# Side chains at a minibinder's interface with ribose-5-phosphate isomerase B

The target was ribose-5-phosphate isomerase B from Pseudomonadota: MLSIAIGCDDAAIEMKNQIVIFLQSKNITVVDYSCDQHQEPTMYPDIAIQVALAIKAGKHERGILICGTGIGMSISANKVFGVRAAQCHDTFSAQRARKSNNAQIICLGARVIGPELAKTLIEAWLDAEFDGGGSTEKVERIRYYEQSLHD

The starting design was a 64-residue minibinder: SPVSFDMLVEIAVEALGLGGEPFARRALRPILEADDIQNGRHRSSDELDALIDEVLRRARELRQ

Here is the predicted structure of the unmutated complex.
């Protein structure tokens, strides 16, 4: 299994650290792009884009991004061509983000959920794989619009 | 498998458009460090900087 990318802003450092420990307890290698890994103040959009670019480069299959709500991380990561990020705060959404939308990044809000729910969502998302079938055409349509709007 | 030079250039072109050269350098370095770990490679900071310089030179050419 490739390492998992994780990144957070200053609102989520404690939750990020708990998730890192959780993933490591499962023998998953984690690479941390969070604000506290930088020598200078770093805003969440920069963190989200760096994680998304690393995924695009094939260095991670999956990423976890955490801010106060998860919304800004999702918006920012989705600016990278070929990367799909989903904000999820329930188990069904976390599963379908992967199964239906082939999301490479799950986005969480440290002000919205606690660490136990976050771990549950991450497990559900990590256990899920893209179903293909009818969902393939829809994901490909997203890619088509990405290409068209950037050309 | 190792990240190709062409992939690094593609990443750099996108990163330059998003945040300019300082951002692109910050985005490329962790990618190369992760690639080194995955492939058992040990490049010094200076070696990584030299590769990043070459990648950015090519990416800037493509953006012109």
């Amino acid at each position: 299994m490739l390492s998992i990318a994780i990144g957070c802003d200053d609102a989520a450092i404690e939750m990020k650290n708990q998730i890192v420990i959780f993933l490591q307890s499962k023998n998953i290698t984690v690479v941390d792009y969070s604000c506290d890994q930088h020598q200078e103040p770093t805003m969440y959009p920069d963190i989200a884009i760096q994680v998304a670019l690393a995924i695009k480069a094939g260095k991670h299959e999956r990423g976890i991004l955490i801010c106060g709500t998860g919304i800004g991380m999702s918006i920012s990561a989705n600016k990278v061509f070929g990367v799909r990020a989903a904000q999820c705060h329930d188990t069904f959404s976390a599963q379908r983000a992967r199964k239906s939308n082939n999301a490479q990044i799950i986005c969480l809000g440290a002000r919205v959920i606690g660490p136990e729910l976050a771990k549950t969502l991450i497990e559900a998302w990590l256990d899920a794989e893209f179903d293909g079938g009818g969902s393939t055409e829809k994901v490909e349509r997203i890619r088509y619009y990405e290409q068209s709007l950037h050309d | 498998s190792p990240v190709s030079f062409d992939m690094l250039v593609e990443i750099a072109v996108e990163a330059l458009g998003l945040g300019g050269e300082p951002f692109a350098r910050r985005a490329l370095r962790p990618i190369l460090e992760a690639d080194d770990i995955q492939n058992g490679r040990h490049r010094s900071s200076d070696e990584l900087d030299a590769l990043i310089d070459e990648v950015l030179r090519r990416a800037r050419e493509l953006r012109q």

The binder's first two helices lay against a target helix carrying Ile49, Leu53, Ala54, Lys56 and Ala57. Beside that helix, the target's loops offered Tyr33, Lys59, Val80 and Phe81. Every structure and binding outcome here was computed, and none was measured.

We'll take the mutants in order, comparing each with the current lead, the best design up to that point. Substitutions were always in the binder.

## Around the target's Leu53 and Lys56

We began with Glu14Trp, in helix 1. The glutamate had packed against the target's Leu53 and Val80, formed a salt bridge with Lys56 and hydrogen-bonded to the backbone of Phe81. As long as Glu14Trp was included, the binder was predicted to fall far short of the current lead. No reliable complex emerged. Tryptophan cannot pair with a lysine's charge as a carboxylate does, which probably mattered.

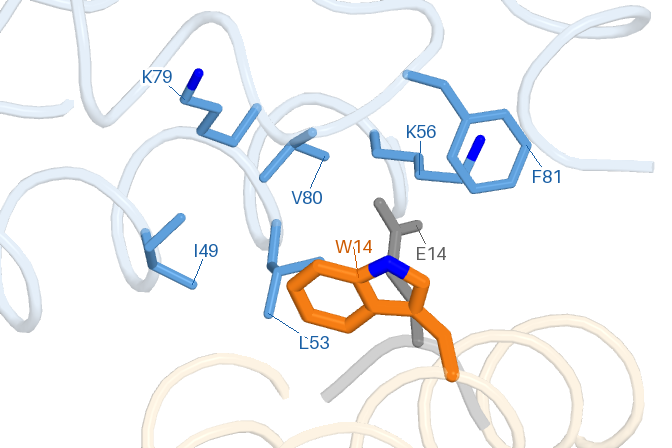
Glu14Trp near the target's Lys56, Val80 and Phe81, with the old side chain in gray, the new one in orange and target residues in blue. Dashes in these pictures mark polar contacts in a single prediction; the text goes by what most predictions agree on, which may be fewer bonds.

The next mutant combined Met7Leu with Glu14Gln. Met7 had rested on the target's Ala57, while Glu14 had its salt bridge to Lys56. Relative to the current lead, the pair seemed to disfavor complex formation in the model. Leu7 still touched Ala57, and Gln14 packed on Val80 and hydrogen-bonded to Lys56 and the backbone of Lys79. The lost charge was the likelier culprit, though this mutant could not separate the two substitutions.

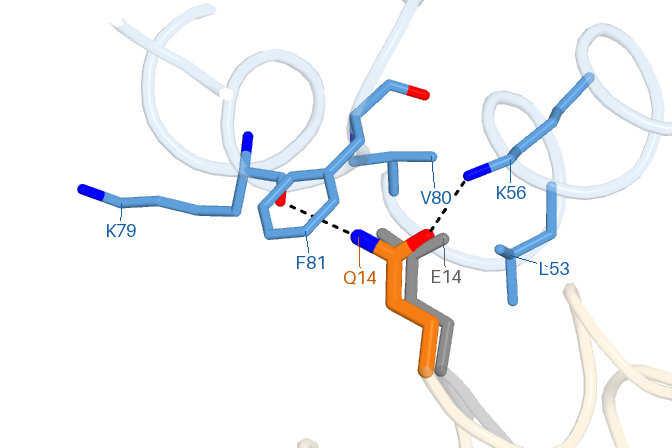
Glu14Gln among the target's Leu53, Lys56, Lys79, Val80 and Phe81.

Over in helix 2, Ile31Val shortened a side chain that had covered the target's Leu53, Ala54 and Ala57. Predicted binding strength seemed far lower than for the current lead, and the binder could not be placed with confidence. Alanines offer a low surface, so the isoleucine's extra carbon may have been needed to reach them.

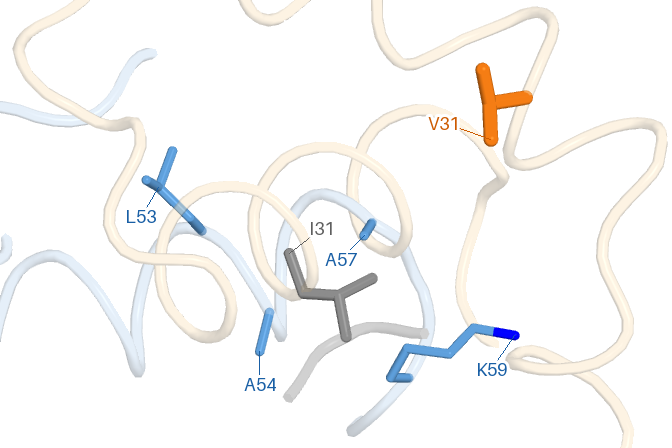
Ile31Val, overlaid on the earlier design's pose, with the target's Leu53, Ala54 and Ala57.

Then came Glu14Tyr, replacing the carboxylate between the target's Lys56 and Phe81 with a phenol. With this substitution, the modelled binder appeared to bind much less tightly. Its position on the target was uncertain. A hydroxyl can hydrogen-bond, but it apparently could not stand in for a negative charge.

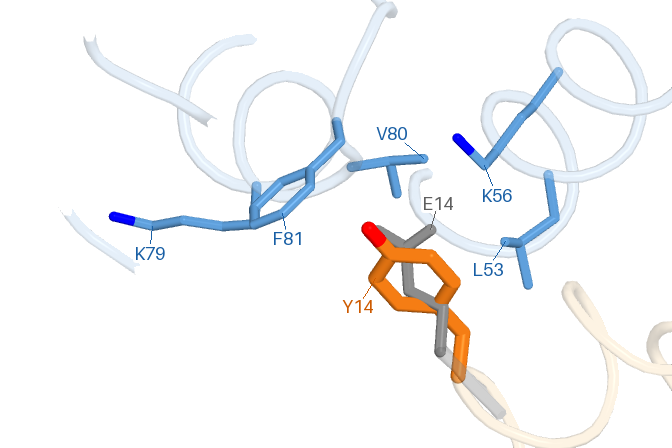
Glu14Tyr beside the target's Lys56, Val80 and Phe81.

## The Lys59 loop and the neighboring helix

Gln38Tyr altered a helix 2 residue that had hydrogen-bonded to both the side chain and the backbone of the target's Lys59. The model's verdict was impaired binding, with no dependable pose. A flexible amide can donate and accept hydrogen bonds at close range, and a rigid ring probably could not match that geometry.

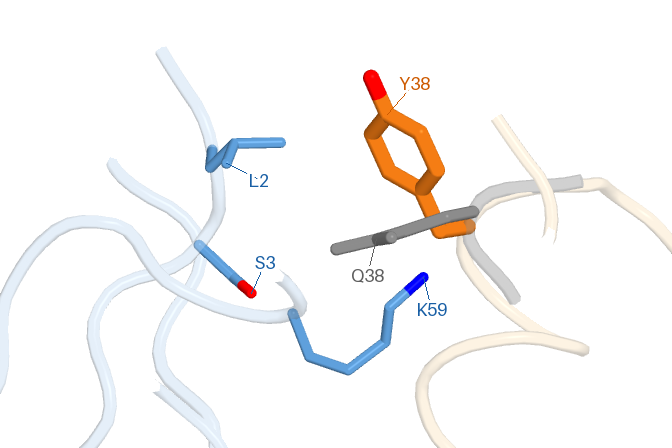
Gln38Tyr with the target's Leu2, Ser3 and Lys59.

Glu14Ala cut the partner of the target's Lys56, Val80 and Phe81 down to a methyl group. Carrying it, the binder was expected to underperform the current lead by a wide margin. No convincing complex formed. Since alanine could hardly crowd anything, bulk alone was unlikely to explain the losses at this position; the glutamate's own interactions seemed to count.

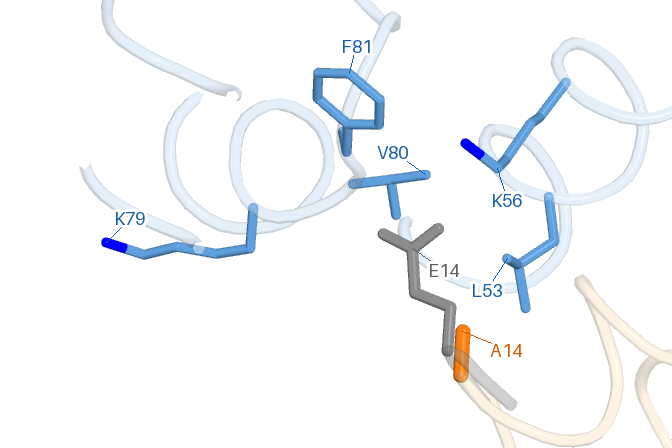
Glu14Ala facing the target's Leu53, Lys56, Val80 and Phe81.

Asp35Gly removed a side chain that had packed against the target's Lys59 and formed a salt bridge with it. Relative to the current lead, this was predicted to disfavor complex formation strongly, and the pose was unresolved. Glycine gave up the charge and may also have loosened helix 2.

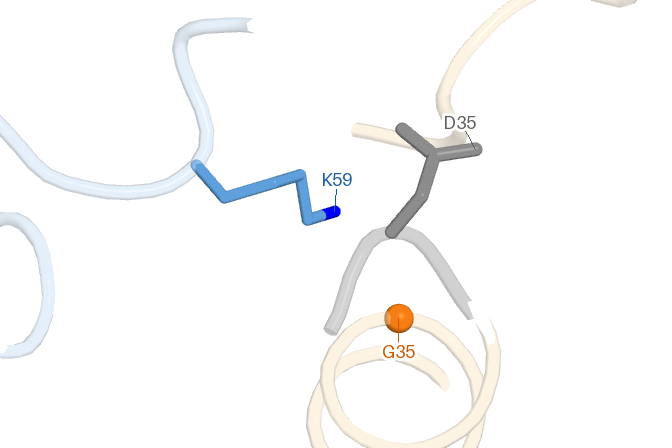
Asp35Gly next to the target's Lys59.

Glu14Phe put a nonpolar ring where the glutamate had both packed and made polar bonds. Computed binding strength seemed lower than for the current lead, though the drop was smaller than with tryptophan, tyrosine or alanine. Phe14 kept the packing on the target's Leu53 and Val80 but lost the bonds to Lys56 and Phe81. Packing apparently made up only part of the deficit. The contacts did not explain why tyrosine had fared worse.

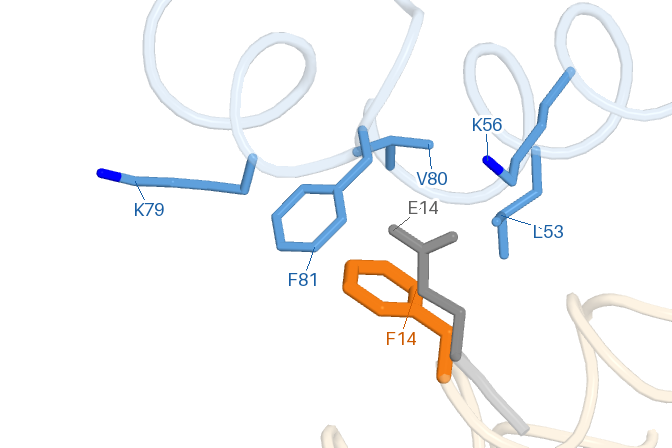
Glu14Phe with the target's Leu53, Lys56, Val80 and Phe81.

## Along the target's helix, from Asp46 to Ala57

Phe23Lys replaced a helix 2 ring that had lain across the target's Asp46, Ile49 and Gln50. With lysine there, the binder appeared in the model to bind far less tightly, and it found no settled position. Although Asp46 offered an opposite charge, a thin chain probably covered Ile49 less well than a broad ring.

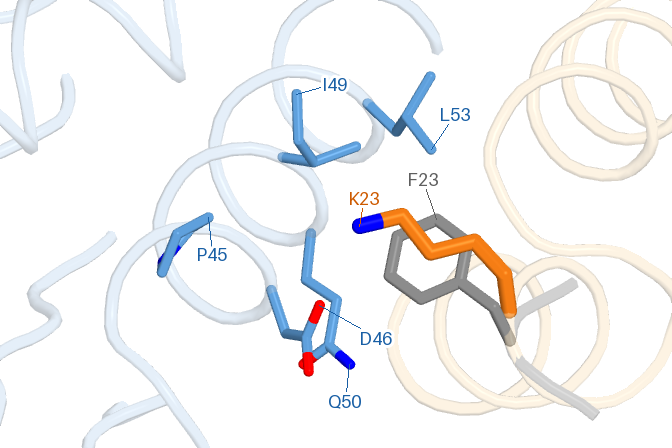
Phe23Lys, superimposed on the earlier design's pose, with the target's Asp46, Ile49, Gln50 and Leu53.

Ile11Leu came together with Asp35Glu. Ile11 had packed on the target's Leu53, Lys56 and Ala57, and Asp35 had paired with Lys59. The calculation returned impaired binding and no trustworthy pose. Both substitutions preserved the chemistry, so altered branching or reach was the likely problem, but neither could be singled out.

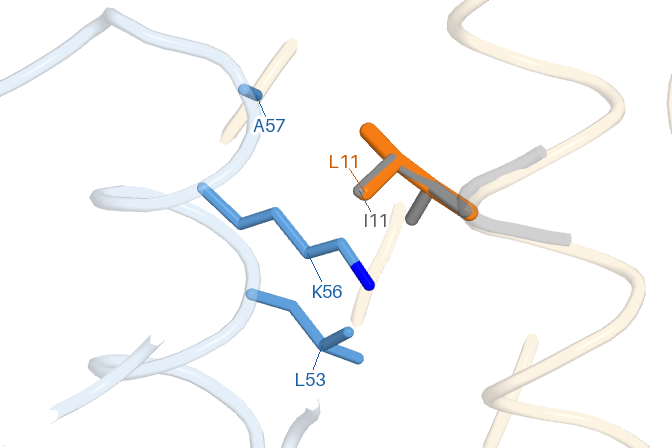
Ile11Leu against the target's Leu53, Lys56 and Ala57.

Next, Met7Leu was paired with Pro22Ala. Met7 had touched the target's Ala57, whereas Pro22 had no lasting target contact. With both included, the binder was predicted to outbind the current lead, and this mutant took its place. Leu7 stayed on Ala57 and Ala22 made no steady contact. Elsewhere, the binder's Gln38 gained packing on Lys59, while Glu14 lost it on Leu53. Leucine is less flexible than methionine, and alanine suits helices, so a steadier binder was plausible. Neither substitution could claim the credit alone.

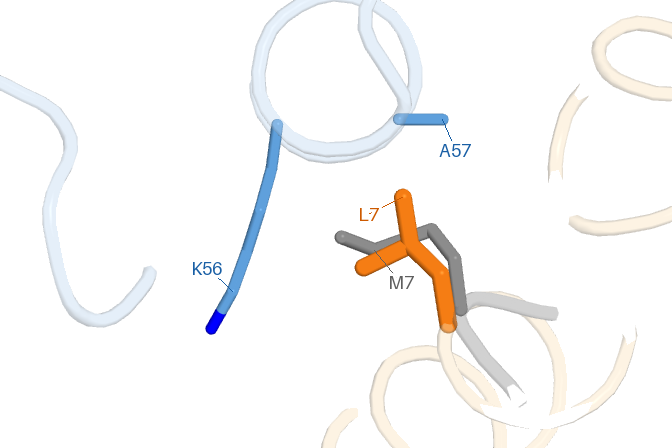
Met7Leu near the target's Lys56 and Ala57.

On that new lead, Leu18Ile was combined with Ile31Val. Leu18 had touched the target's Ile49, and Ile31 had spanned Leu53, Ala54 and Ala57. Relative to the current lead, the pair seemed to disfavor the modelled complex sharply, leaving no reliable pose. Ile31Val had caused a similar loss by itself, so we learned little about Leu18Ile.

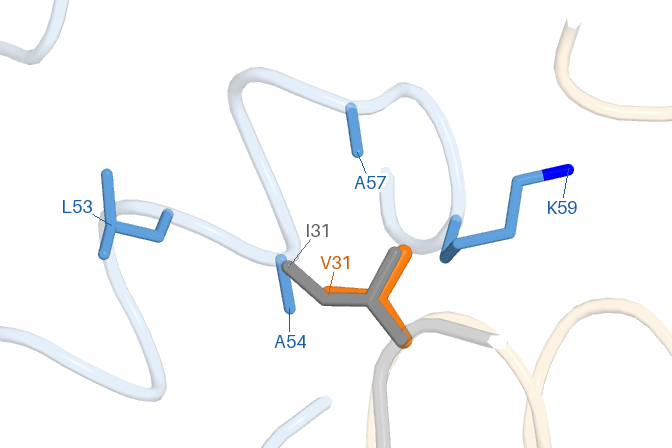
Ile31Val alongside the target's Leu53, Ala54 and Ala57.

Ile11Val trimmed a carbon from the helix 1 residue resting on the target's Leu53, Lys56 and Ala57. Predicted binding strength seemed higher than for the current lead, so the valine was carried forward. It kept the same partners. The binder's Phe23 moved from Asp46 and Gln50 toward Leu53, and Leu18 eased away from Ile49. Perhaps the smaller side chain let the helices settle differently. Notice that the same trim had gone the other way at position 31.

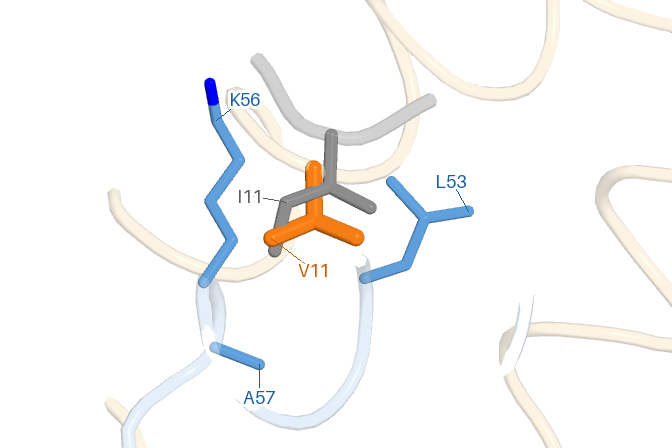
Ile11Val with the target's Leu53, Lys56 and Ala57.

Val11Leu then came with Arg26Val. Val11 had packed on the target's Leu53, Lys56 and Ala57, and in this lead the backbone of Arg26 hydrogen-bonded to Gln50. With the pair, the binder appeared to bind less tightly in the prediction. Leu11 missed Leu53, and Val26 only grazed Gln50. The binder's Phe23 returned to Asp46 and Gln50, and Leu18 to Ile49. Leucine may have undone the fit that valine allowed, although position 26 could also have been responsible.

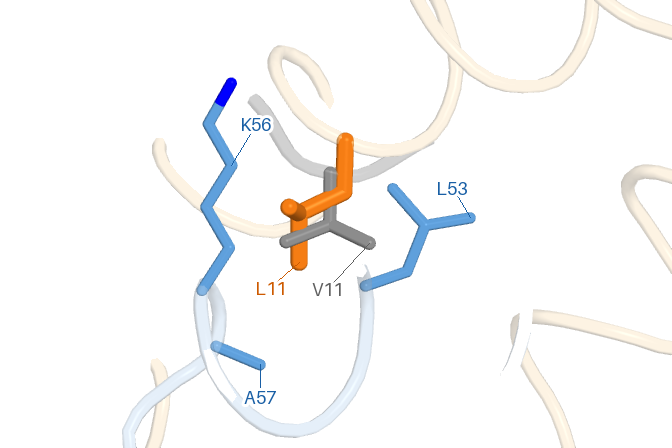
Val11Leu beside the target's Leu53, Lys56 and Ala57.

## The rim of the interface

Glu14Gln was now made on its own. In the current lead, Glu14 formed a salt bridge with the target's Lys56, packed on Val80 and Phe81, and hydrogen-bonded to the Phe81 backbone. The model reported severely impaired binding. Gln14 kept the packing and the backbone bond, losing just the salt bridge. This was our clearest evidence that the charge itself mattered.

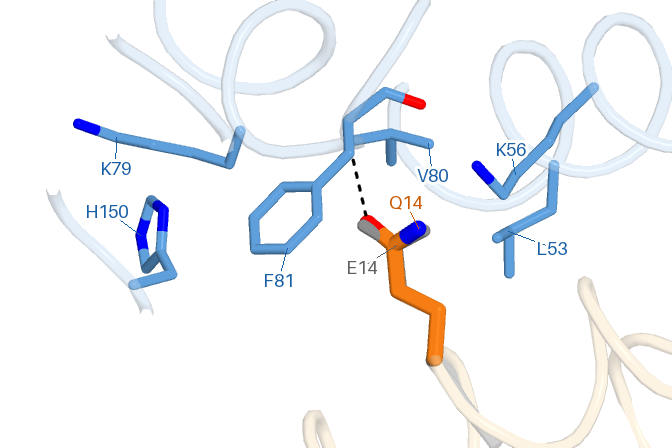
Glu14Gln with the target's Lys56, Val80 and Phe81.

Leu18Arg and Phe23Met arrived together. Leu18 had only brushed the target's Ile49 and Val80, while Phe23 had packed on Ile49 and Leu53. As long as both were included, the binder was expected to trail the current lead badly. No credible pose was found. A charge beside nonpolar residues, the loss of the ring, or both could have been to blame.

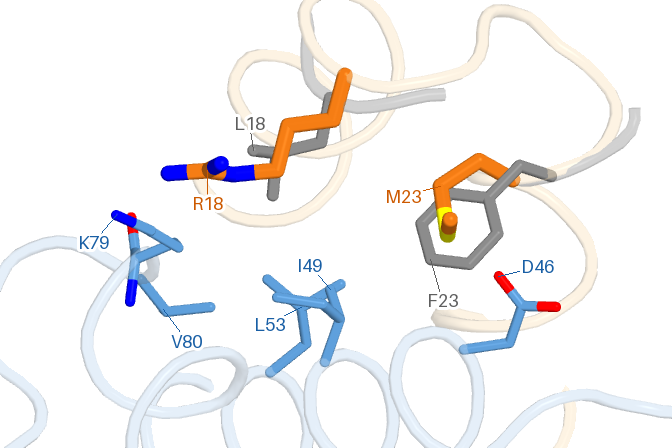
Leu18Arg and Phe23Met, laid onto the earlier design's pose, with the target's Ile49, Leu53 and Val80.

Arg26Gln changed the residue whose backbone had hydrogen-bonded to the target's Gln50. Relative to the current lead, it was computed to disfavor complex formation. Gln26 bonded to the target's Glu40 instead, and the binder's Phe23 lost touch with Leu53. That packing had also vanished in the mutant containing Val26, so arginine may have helped position helix 2 indirectly.

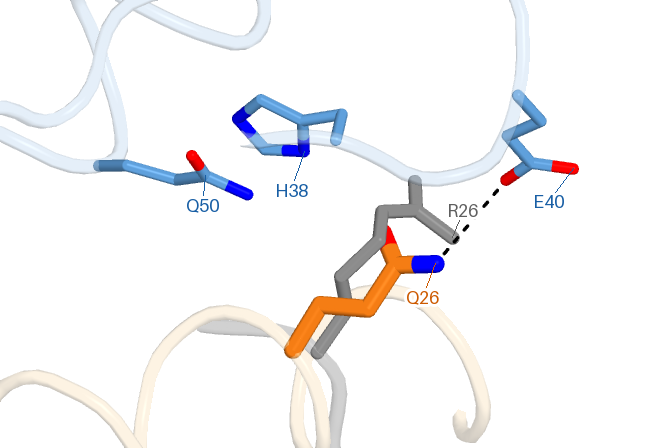
Arg26Gln near the target's His38, Glu40 and Gln50.

Ala34Glu lengthened a helix 2 residue that had packed on the target's Val31 and Lys59. Predicted binding strength seemed far higher than for the current lead, and the substitution was kept. Glu34 hydrogen-bonded to the target's Ser3 and packed on His60. Elsewhere, the binder's Glu10 regained its salt bridge to Lys56, and Gln38 its bond to the Lys59 backbone. The longer, polar side chain probably helped by reaching partners that a methyl group could not.

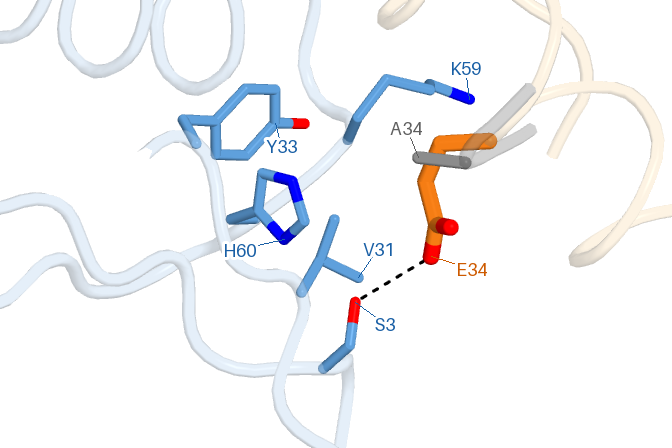
Ala34Glu among the target's Ser3, Val31, Tyr33, Lys59 and His60.

## What the target asked of a binder

The best design carried Met7Leu, Ile11Val, Pro22Ala and Ala34Glu. It was predicted to bind far better than the starting design, with a confidently modelled interface.

Its sequence was: SPVSFDLLVEVAVEALGLGGEAFARRALRPILEEDDIQNGRHRSSDELDALIDEVLRRARELRQ

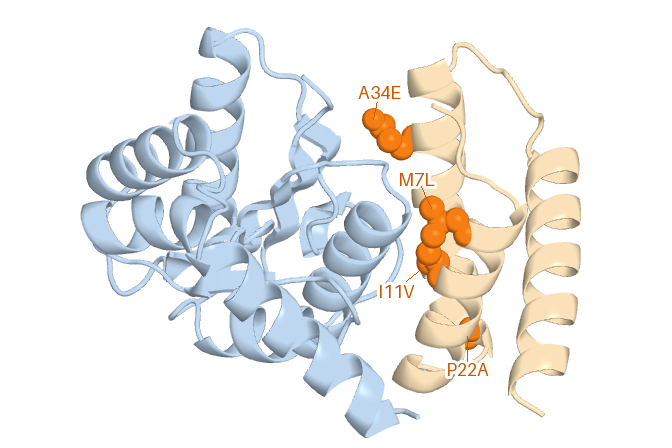
The whole final complex, with the target in pale blue, the binder in pale orange and side chains that differ from the start as orange spheres.

The predictions favored a closely fitted nonpolar center over the target's Ile49, Leu53, Ala54 and Ala57. On the binder, that meant compact valine at position 11, the longer isoleucine at 31 and a phenylalanine ring at 23. Leu7 and Ala22 were favored as a pair.

Around that center, they favored acidic and polar side chains: Glu14 for the target's Lys56 and the Phe81 backbone, Asp35 and Gln38 for Lys59, and Glu34 for Ser3 and His60. Arginine was preferred at 26.

They argued against removing the charge at 14, even with glutamine, and against valine at 31, lysine at 23, glycine at 35 and tyrosine at 38. Leucine at 11 also looked unpromising, though it was only ever tried alongside another substitution.